Side-chain swaps in an antibody Fv against a DUF1844 protein

The target is a DUF1844 domain-containing protein from an Acidobacteriota bacterium.

Target sequence: MSHPTWHELYNAALIEFDLAKLPERVEATCQAIHQHRVQKGHTLSAEERKELDDALRVLFTLMQRAA

Starting Fv, with the heavy (HC) and light (LC) chains each numbered sequentially: VH: EVQLLESGPELVRLGASVKVSCKASGYTFTSYAIYWVKQSHGKSLEWIGYIYPDNGYTSYNQKFKGKATLTVDKSSSTAFMHLNSLTSEDSAVYYCARIDYFSGGKYTNAYWGQGTSVTVSS VL: DIVMTQAAPSVPVTPGESVSISCRSSKSFEDPDALLFFYWFLQRPGQSPQLLIYRASKRASGVPDRFSGSGSGTAFTLRISKVEAEDVGVYYCMQSLQGPITFGGGTKLDVK

The two are predicted to dock like this:
Amino acid sequence: MSHPTWHELYNAALIEFDLAKLPERVEATCQAIHQHRVQKGHTLSAEERKELDDALRVLFTLMQRAA
Amino acid sequence: EVQLLESGPELVRLGASVKVSCKASGYTFTSYAIYWVKQSHGKSLEWIGYIYPDNGYTSYNQKFKGKATLTVDKSSSTAFMHLNSLTSEDSAVYYCARIDYFSGGKYTNAYWGQGTSVTVSS
Amino acid sequence: DIVMTQAAPSVPVTPGESVSISCRSSKSFEDPDALLFFYWFLQRPGQSPQLLIYRASKRASGVPDRFSGSGSGTAFTLRISKVEAEDVGVYYCMQSLQGPITFGGGTKLDVK
Repeated sequence: MSHPTWHELYNAALIEFDLAKLPERVEATCQAIHQHRVQKGHTLSAEERKELDDALRVLFTLMQRAA
Repeated sequence: EVQLLESGPELVRLGASVKVSCKASGYTFTSYAIYWVKQSHGKSLEWIGYIYPDNGYTSYNQKFKGKATLTVDKSSSTAFMHLNSLTSEDSAVYYCARIDYFSGGKYTNAYWGQGTSVTVSS
Repeated sequence: DIVMTQAAPSVPVTPGESVSISCRSSKSFEDPDALLFFYWFLQRPGQSPQLLIYRASKRASGVPDRFSGSGSGTAFTLRISKVEAEDVGVYYCMQSLQGPITFGGGTKLDVK
């Protein structure tokens, strides 16, 4: 079974212009980011941590637009 | 190497329809949206919509709803744009594109087809 | 719809000079993270568009450092230092901040 990466889910959320669908995409991306952190554990570099934190911040901003 | 190859030029009559193809290679076709963009002669670019090949999800510019229909064939890694009820206003070059987003400062790229000229004659 | 305005349809330039191309958005990119949704493209004569700048200020792969982007809010600038003959073409800004995706009208760089 092929699972989309958190990058793929993130890109889909960034171009989701249907505000009714946006929360579902944001939640899916947040879950994928969480799973990625769990799977990588302490092997995440500082750069990767910053990328994940930046993505979460953007996703939060996107959710404010849907509110 | 990511490539998008569009079908060749079309000369069509008023009221007819046309289907433009965009064959993707060099990447996992289902992982990225395919954008369609119109460029009328001597004019700017207009976004028609995009299609996400994994599940066929589409997002259209309201201006093109009813004019354009986007589809994919996953087995051939090909996206299609169907234009109906052609008028002279539909004469343009049509591009397919893949436009990526980056998080955290890695390079972002965009990949464009070579364009398909559609000319509507009376 | 967000309107992207490039007030100058054409800018003449001599090779070796620097030039700035402006784009104004009808909606403010208020949050620094909103800049993720602002782009510059170049379309050389007879070619498809190519990405120059993403996230308002980041150069795409292979783009020379003489190209730089800046701006925030509603006002954005693409600067080309030491223009070369190959820089001829039409420059477009684009936003994906909200649907529909929209482009500026384009600014032709007329390299003598």

Every structure and every effect on binding described here is computed, not measured.

1. The starting Fv serves as the parent sequence for HC S31T+Y50L+Y101S. HC Ser31 hydrogen-bonds to target Glu8. HC Tyr50 bonds to the backbone of target Ile15 and lies against Ile15 and Phe17, while HC Tyr101 covers target Leu14 and Ile15 and makes a backbone hydrogen bond to Asn11. For this variant, predicted association is strongly disfavored relative to the parent sequence. The new residues lose those hydrogen bonds and some nonpolar contact, a plausible cost that cannot be assigned to one swap.

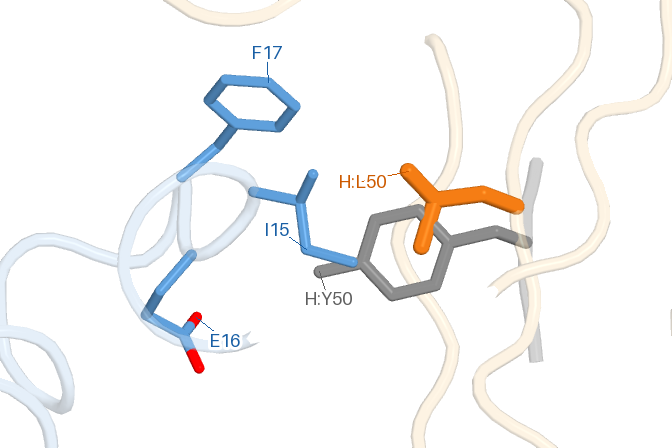
HC Y50L with target Ile15, Glu16 and Phe17, showing the old side chain in gray, the new in orange and target residues in blue. The close-ups each come from a single predicted structure, whose polar contacts are dashed; the text goes by what most predictions agree on, which may be fewer bonds.

2. HC Y101D + LC F37G+I101V changes HC Tyr101 along with LC Phe37, which rests on target Leu14, and LC Ile101, which rests on target Phe17. Following these swaps, the Fv is predicted to bind far more weakly. LC Val101 still reaches Phe17, but HC Asp101 leaves target Ile15, LC Gly37 makes no lasting contact, and LC Asp33 loses its salt bridge to target Arg57. Thinner cover over the nonpolar patch probably outweighs new contacts with target Glu8 and Tyr10.

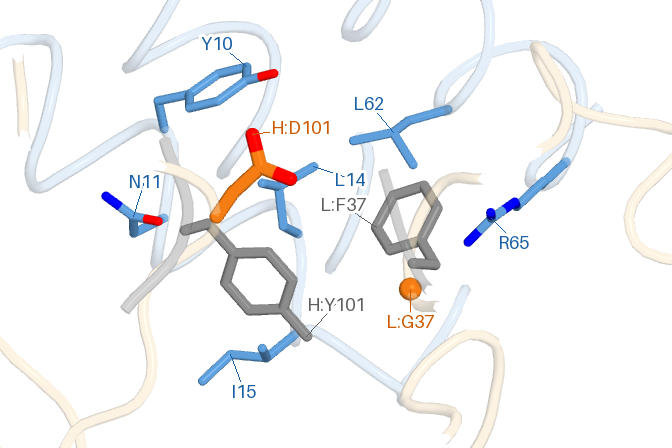
HC Y101D + LC F37G near target Asn11, Leu14, Ile15 and Leu62.

3. HC Y101D + LC F37S puts polar groups in place of the same rings beside target Leu14. As a result, much predicted affinity is lost. HC Asp101 keeps the backbone bond to target Asn11 and LC Ser37 bonds to target Arg65, but both positions lose their hold on Leu14, as does LC Leu36. New hydrogen bonds apparently cannot make up for uncovering this leucine.

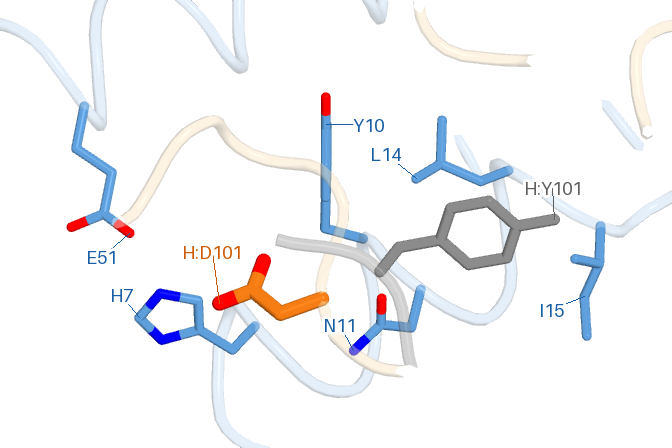
HC Y101D near target Tyr10, Asn11, Leu14 and Ile15.

4. HC Y50F+S103I + LC L36G removes the hydroxyl from HC Tyr50, partner of the target Ile15 backbone, enlarges HC Ser103 beside target Tyr10, and strips the LC Leu36 side chain from target Leu14. For predicted binding, the combination is severely detrimental. No reliable placement on the target emerges, so contacts cannot explain the loss.

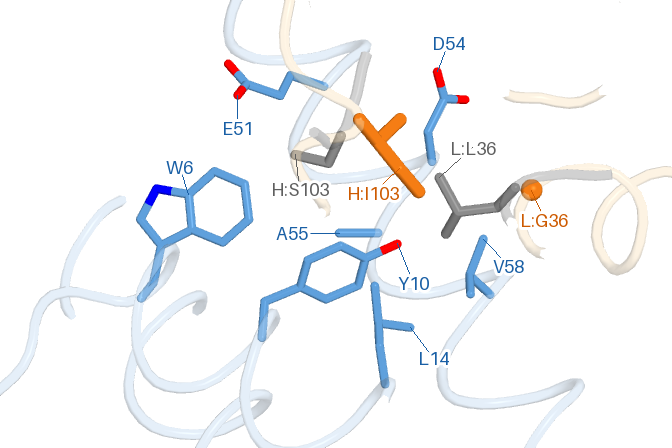
HC S103I + LC L36G near target Tyr10, Leu14, Glu51 and Val58.

5. Next comes HC Y57H+G104Y + LC I101F. HC Tyr57 hydrogen-bonds to target Glu16 and leans on Lys21, HC Gly104 grazes target Glu51 and Asp54, and LC Ile101 meets target Phe17. With these swaps in place, predicted binding falls steeply. The bound arrangement is uncertain, so crowding by the added rings is only a conjecture.

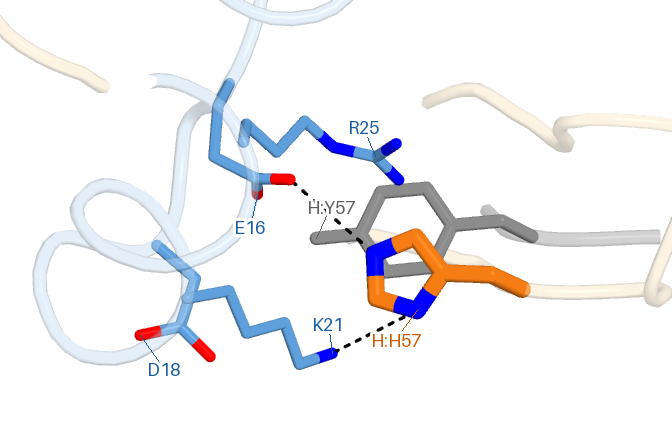
HC Y57H near target Glu16, Asp18, Lys21 and Arg25.

6. HC Y50E+Y57N replaces the tyrosines that hold the target from Ile15 to Phe17, where a helix runs into a loop. This form is predicted to grip the target far less tightly. It has no dependable bound structure. Tyrosine supplies both a hydrogen bond and a broad surface, which the smaller polar residues probably cannot match.

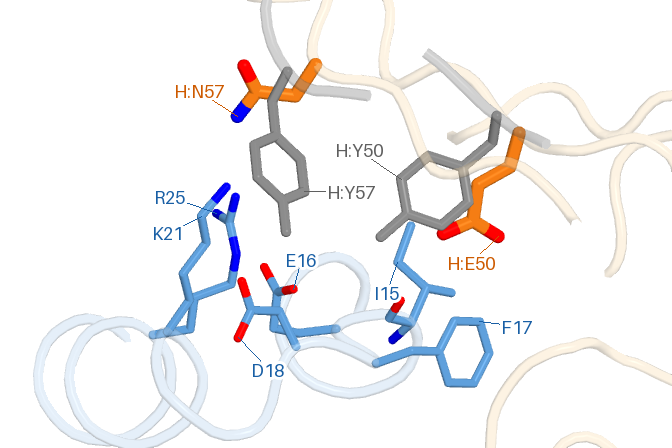
HC Y50E+Y57N near target Ile15, Glu16, Phe17 and Lys21.

7. HC Y57S + LC D33N+I101N alters the partners of target Glu16 and Phe17 and neutralizes LC Asp33, which pairs with target Arg57 and touches Val58. For this variant, computed association is heavily disfavored. Its position on the target is unresolved, but giving up charge and packing together may be the cause.

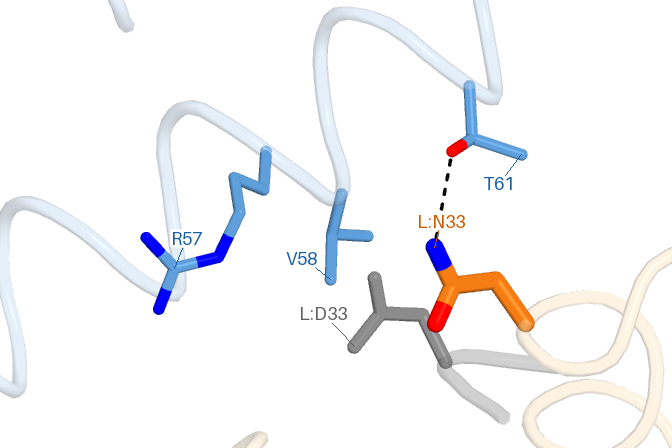
LC D33N near target Arg57, Val58 and Thr61.

8. HC Y50L + LC D33E replaces the tyrosine on target Ile15 and Phe17 and lengthens the acid paired with target Arg57. Following these swaps, the Fv is expected to bind much more weakly, so the starting Fv remains the parent sequence. LC Glu33 preserves the salt bridge, whereas HC Leu50 touches Ile15 without the hydrogen bond or the Phe17 contact. This casts suspicion on HC Y50L, although packing elsewhere on target Glu8, Leu14 and Lys21 also suffers.

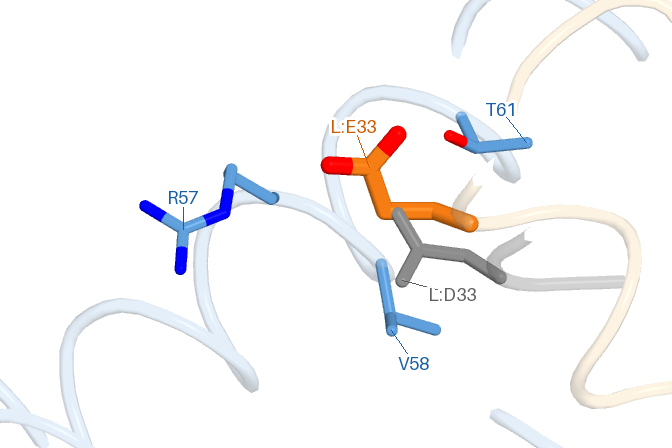
LC D33E near target Arg57, Val58 and Thr61.

9. HC F102Y+K106G changes the CDR-H3 loop, where HC Phe102 only brushes target Tyr10 and HC Lys106 scarcely reaches target Glu47 and Glu51. As a result, predicted affinity is gained, and this variant becomes the parent sequence. HC Tyr102 settles against target Trp6, His7, Tyr10 and Glu51, with its backbone bonded to Asn11, while the HC Gly106 backbone bonds to Glu51. Tyrosine likely suits this partly aromatic, partly polar surface, and glycine may let the loop approach, but their contributions are not separated.

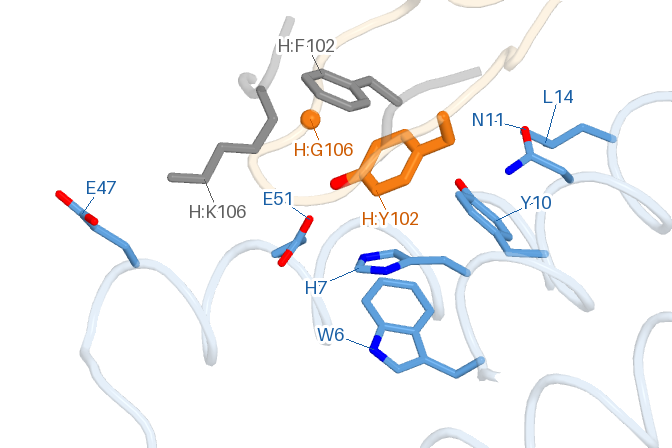
HC F102Y+K106G near target Trp6, His7, Tyr10, Asn11 and Glu51.

10. LC S96H+I101Y introduces rings at LC Ser96, at the edge of target Leu14 and Phe17, and at LC Ile101, which sits against Phe17. For predicted binding, the pair is highly detrimental. No trustworthy complex results. Together with variant 5, this suggests limited room near Phe17.

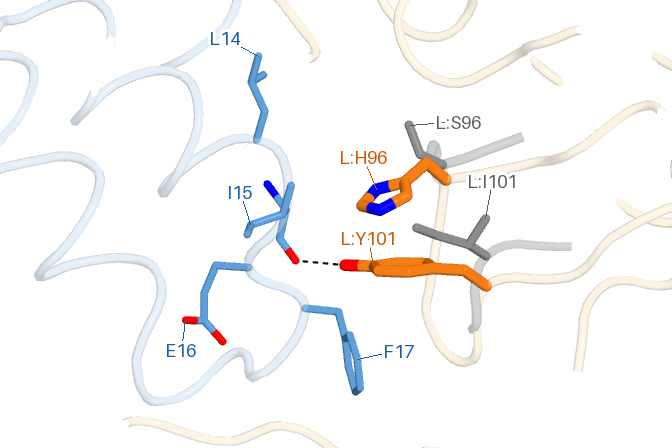
LC S96H+I101Y near target Leu14, Ile15, Glu16 and Phe17.

11. Consider HC Y101S+G104S + LC E30D. In the parent sequence, HC Tyr101 touches target Ile15 and bonds through its backbone to Asn11, HC Gly104 skims target His7 and Glu51, and LC Glu30 has no stable partner. With the swaps in place, predicted binding rises, and all are carried forward. HC Ser101 keeps the backbone bond and meets target Leu14, and HC Ser104 rests on His7. LC Asp30 stays unengaged, and LC Leu36 leaves target Val58. A closer CDR-H3 fit may explain the gain. Since HC Y101S also occurs in variant 1, a losing combination evidently need not condemn each of its swaps.

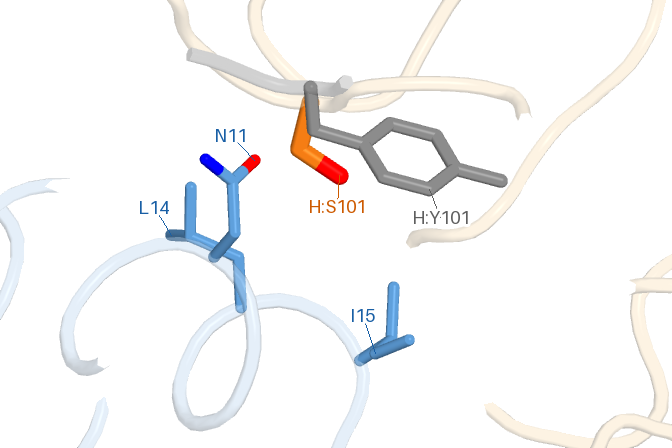
HC Y101S near target Asn11, Leu14 and Ile15.

12. HC S101H + LC L97P replaces the serine beside target Asn11 and Leu14, together with LC Leu97, whose backbone bonds to target Arg65. This form is predicted to grip the target much less tightly. Its contacts cannot be read reliably, though proline may distort the LC loop, or histidine may fit poorly in the altered HC loop.

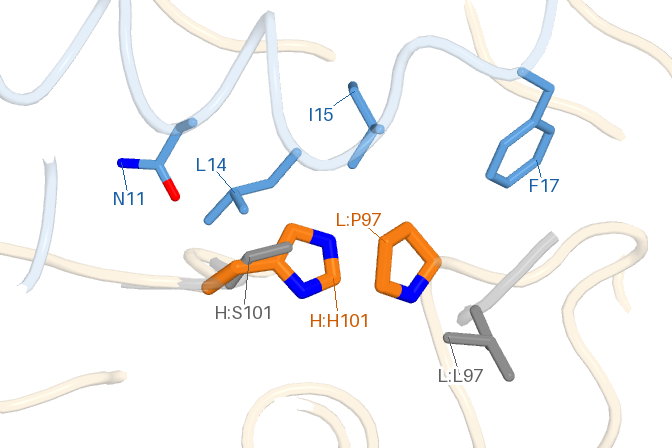
HC S101H + LC L97P near target Asn11, Leu14, Ile15 and Phe17.

13. HC Y52E + LC A34L changes HC Tyr52, which bonds to the target Ala12 backbone and covers Ala12 and Ile15, and LC Ala34, which makes no consistent contact. For this variant, predicted association is favored, and it becomes the parent sequence. HC Glu52 forms a salt bridge with target Arg25, and LC Leu34 lies against target Thr61 and Arg65. LC Asp30 now pairs with Arg65 as well. The added charge pairing and packing seem to outweigh both the lost ring and the approach of positive LC Lys27 to Arg65.

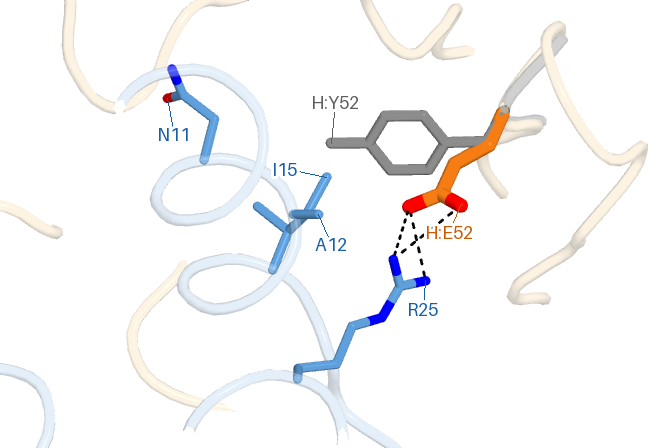
HC Y52E near target Asn11, Ala12, Ile15 and Arg25.

14. HC Y50I + LC D33N removes the tyrosine bonded to the target Ile15 backbone and the charge paired with target Arg57. Following these swaps, the Fv is predicted to bind more weakly, and it shifts on the target. HC Ile50 still touches Ile15, while LC Asn33 contacts target Arg57 and Val58 and bonds to Thr61. These contacts apparently do not replace the original hydrogen bond and salt bridge.

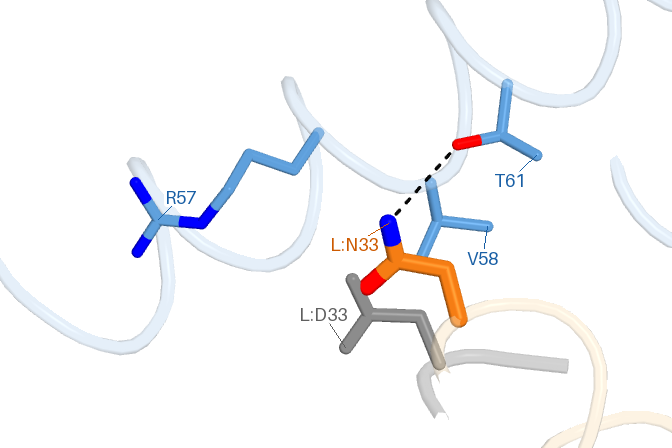
LC D33N near target Arg57, Val58 and Thr61.

15. HC Y57V + LC D33S shortens the tyrosine on target Glu16 and Lys21 and the aspartate on target Arg57 and Val58. As a result, a great deal of predicted affinity is lost. The Fv docks differently, with HC Val57 grazing target Gln39 and LC Ser33 against target Leu56 and Phe60. The original residues may therefore help set its orientation.

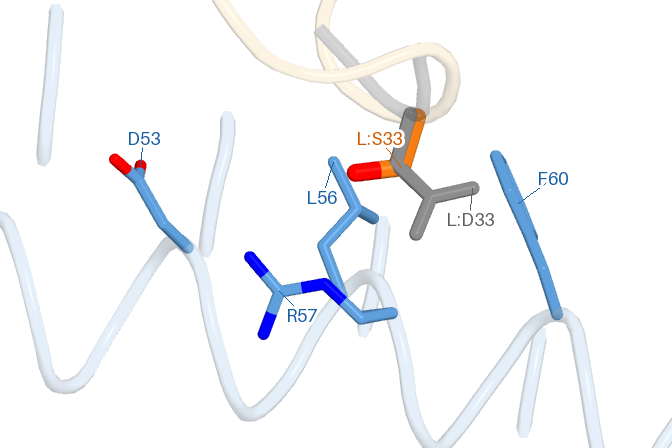
LC D33S near target Asp53, Leu56, Arg57 and Phe60, with the parent Fv superposed on the variant's pose.

16. HC S104K + LC D31G+D33Y alters HC Ser104 against target His7, LC Asp31 at the fringe of target Thr61, and LC Asp33 opposite target Arg57. For predicted binding, these swaps are very detrimental. No clear binding mode appears, but removing acids that face an arginine-bearing helix is a plausible cause.

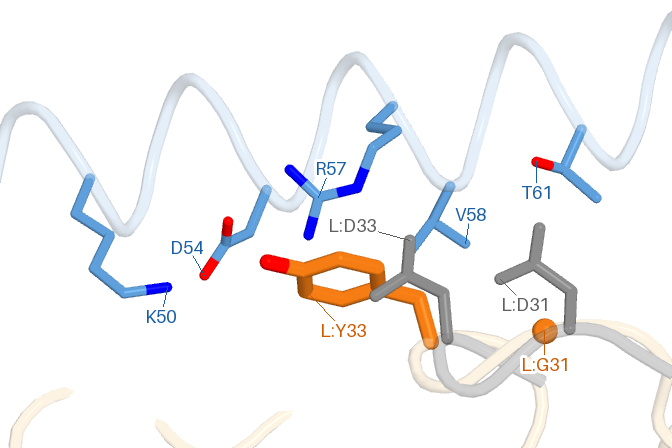
LC D31G+D33Y near target Asp54, Arg57, Val58 and Thr61, with the variant superposed on the parent's pose.

17. HC Y35G+Y102H replaces HC Tyr35, in light contact with target Ile15, and HC Tyr102, which nestles against target Trp6, His7 and Tyr10 and bonds to Asn11 and Glu51. With these swaps in place, predicted binding falls sharply. HC Gly35 has no lasting contact, and HC His102 only skims the target. The backbone bonds from HC Ser101 to Asn11 and HC Gly105 to Glu51 vanish, and HC Trp47 leaves target Phe17. HC Tyr102 probably seats the whole loop, although losing HC Tyr35 may also contribute.

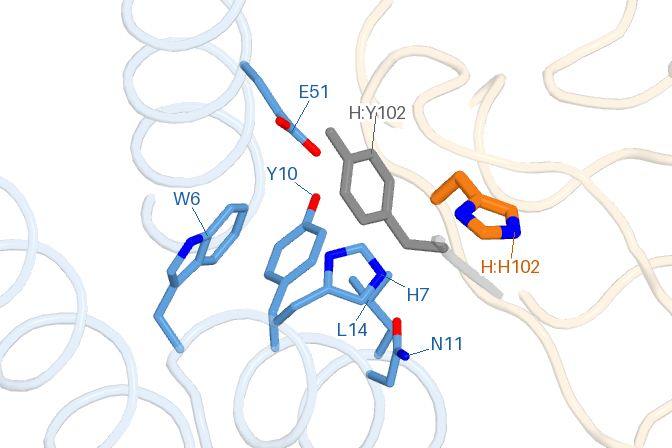
HC Y102H near target Trp6, His7, Tyr10, Asn11 and Glu51.

The best design overall is variant 13, which carries HC Y52E+Y101S+F102Y+G104S+K106G + LC E30D+A34L. Its interface is modelled with confidence, and its predicted binding is far better than that of the starting Fv.

Final sequence: VH: EVQLLESGPELVRLGASVKVSCKASGYTFTSYAIYWVKQSHGKSLEWIGYIEPDNGYTSYNQKFKGKATLTVDKSSSTAFMHLNSLTSEDSAVYYCARIDSYSSGGYTNAYWGQGTSVTVSS VL: DIVMTQAAPSVPVTPGESVSISCRSSKSFDDPDLLLFFYWFLQRPGQSPQLLIYRASKRASGVPDRFSGSGSGTAFTLRISKVEAEDVGVYYCMQSLQGPITFGGGTKLDVK

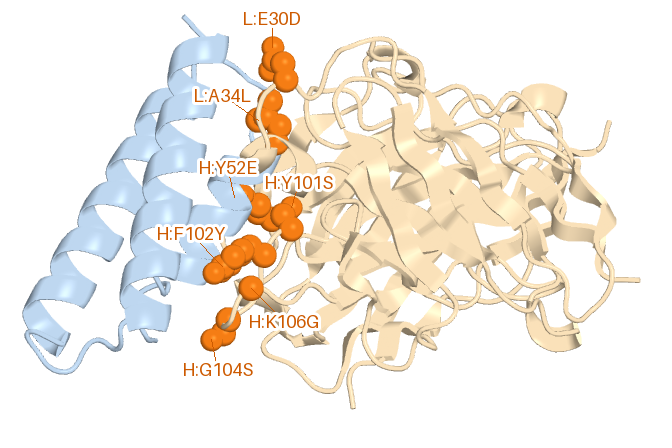
The final complex, with the target pale blue, the Fv pale orange and side chains that differ from the start as orange spheres.

Because every variant combines swaps, the needs of single positions remain inferences. The predictions favor tyrosines that both pack and hydrogen-bond: HC Tyr50 at target Ile15, HC Tyr57 at target Glu16, and HC Tyr102 among target Trp6, His7, Tyr10 and Glu51. Around HC Tyr102 they favor small residues at HC positions 101, 104 and 106, with the loop backbone bonding to target Asn11 and Glu51.

They also favor nonpolar cover, from LC Leu36 and Phe37 over target Leu14, HC Trp47 and LC Ile101 over target Phe17, and LC Leu34 against target Thr61 and Arg65. The target's Arg25, Arg57 and Arg65 are well matched by acids, namely HC Glu52, LC Asp33 and LC Asp30, respectively.

The predictions disfavor combinations that replace HC Tyr50, Tyr57 or Tyr102, neutralize LC Asp33, shrink LC Leu36 or Phe37, or put a ring at LC position 101.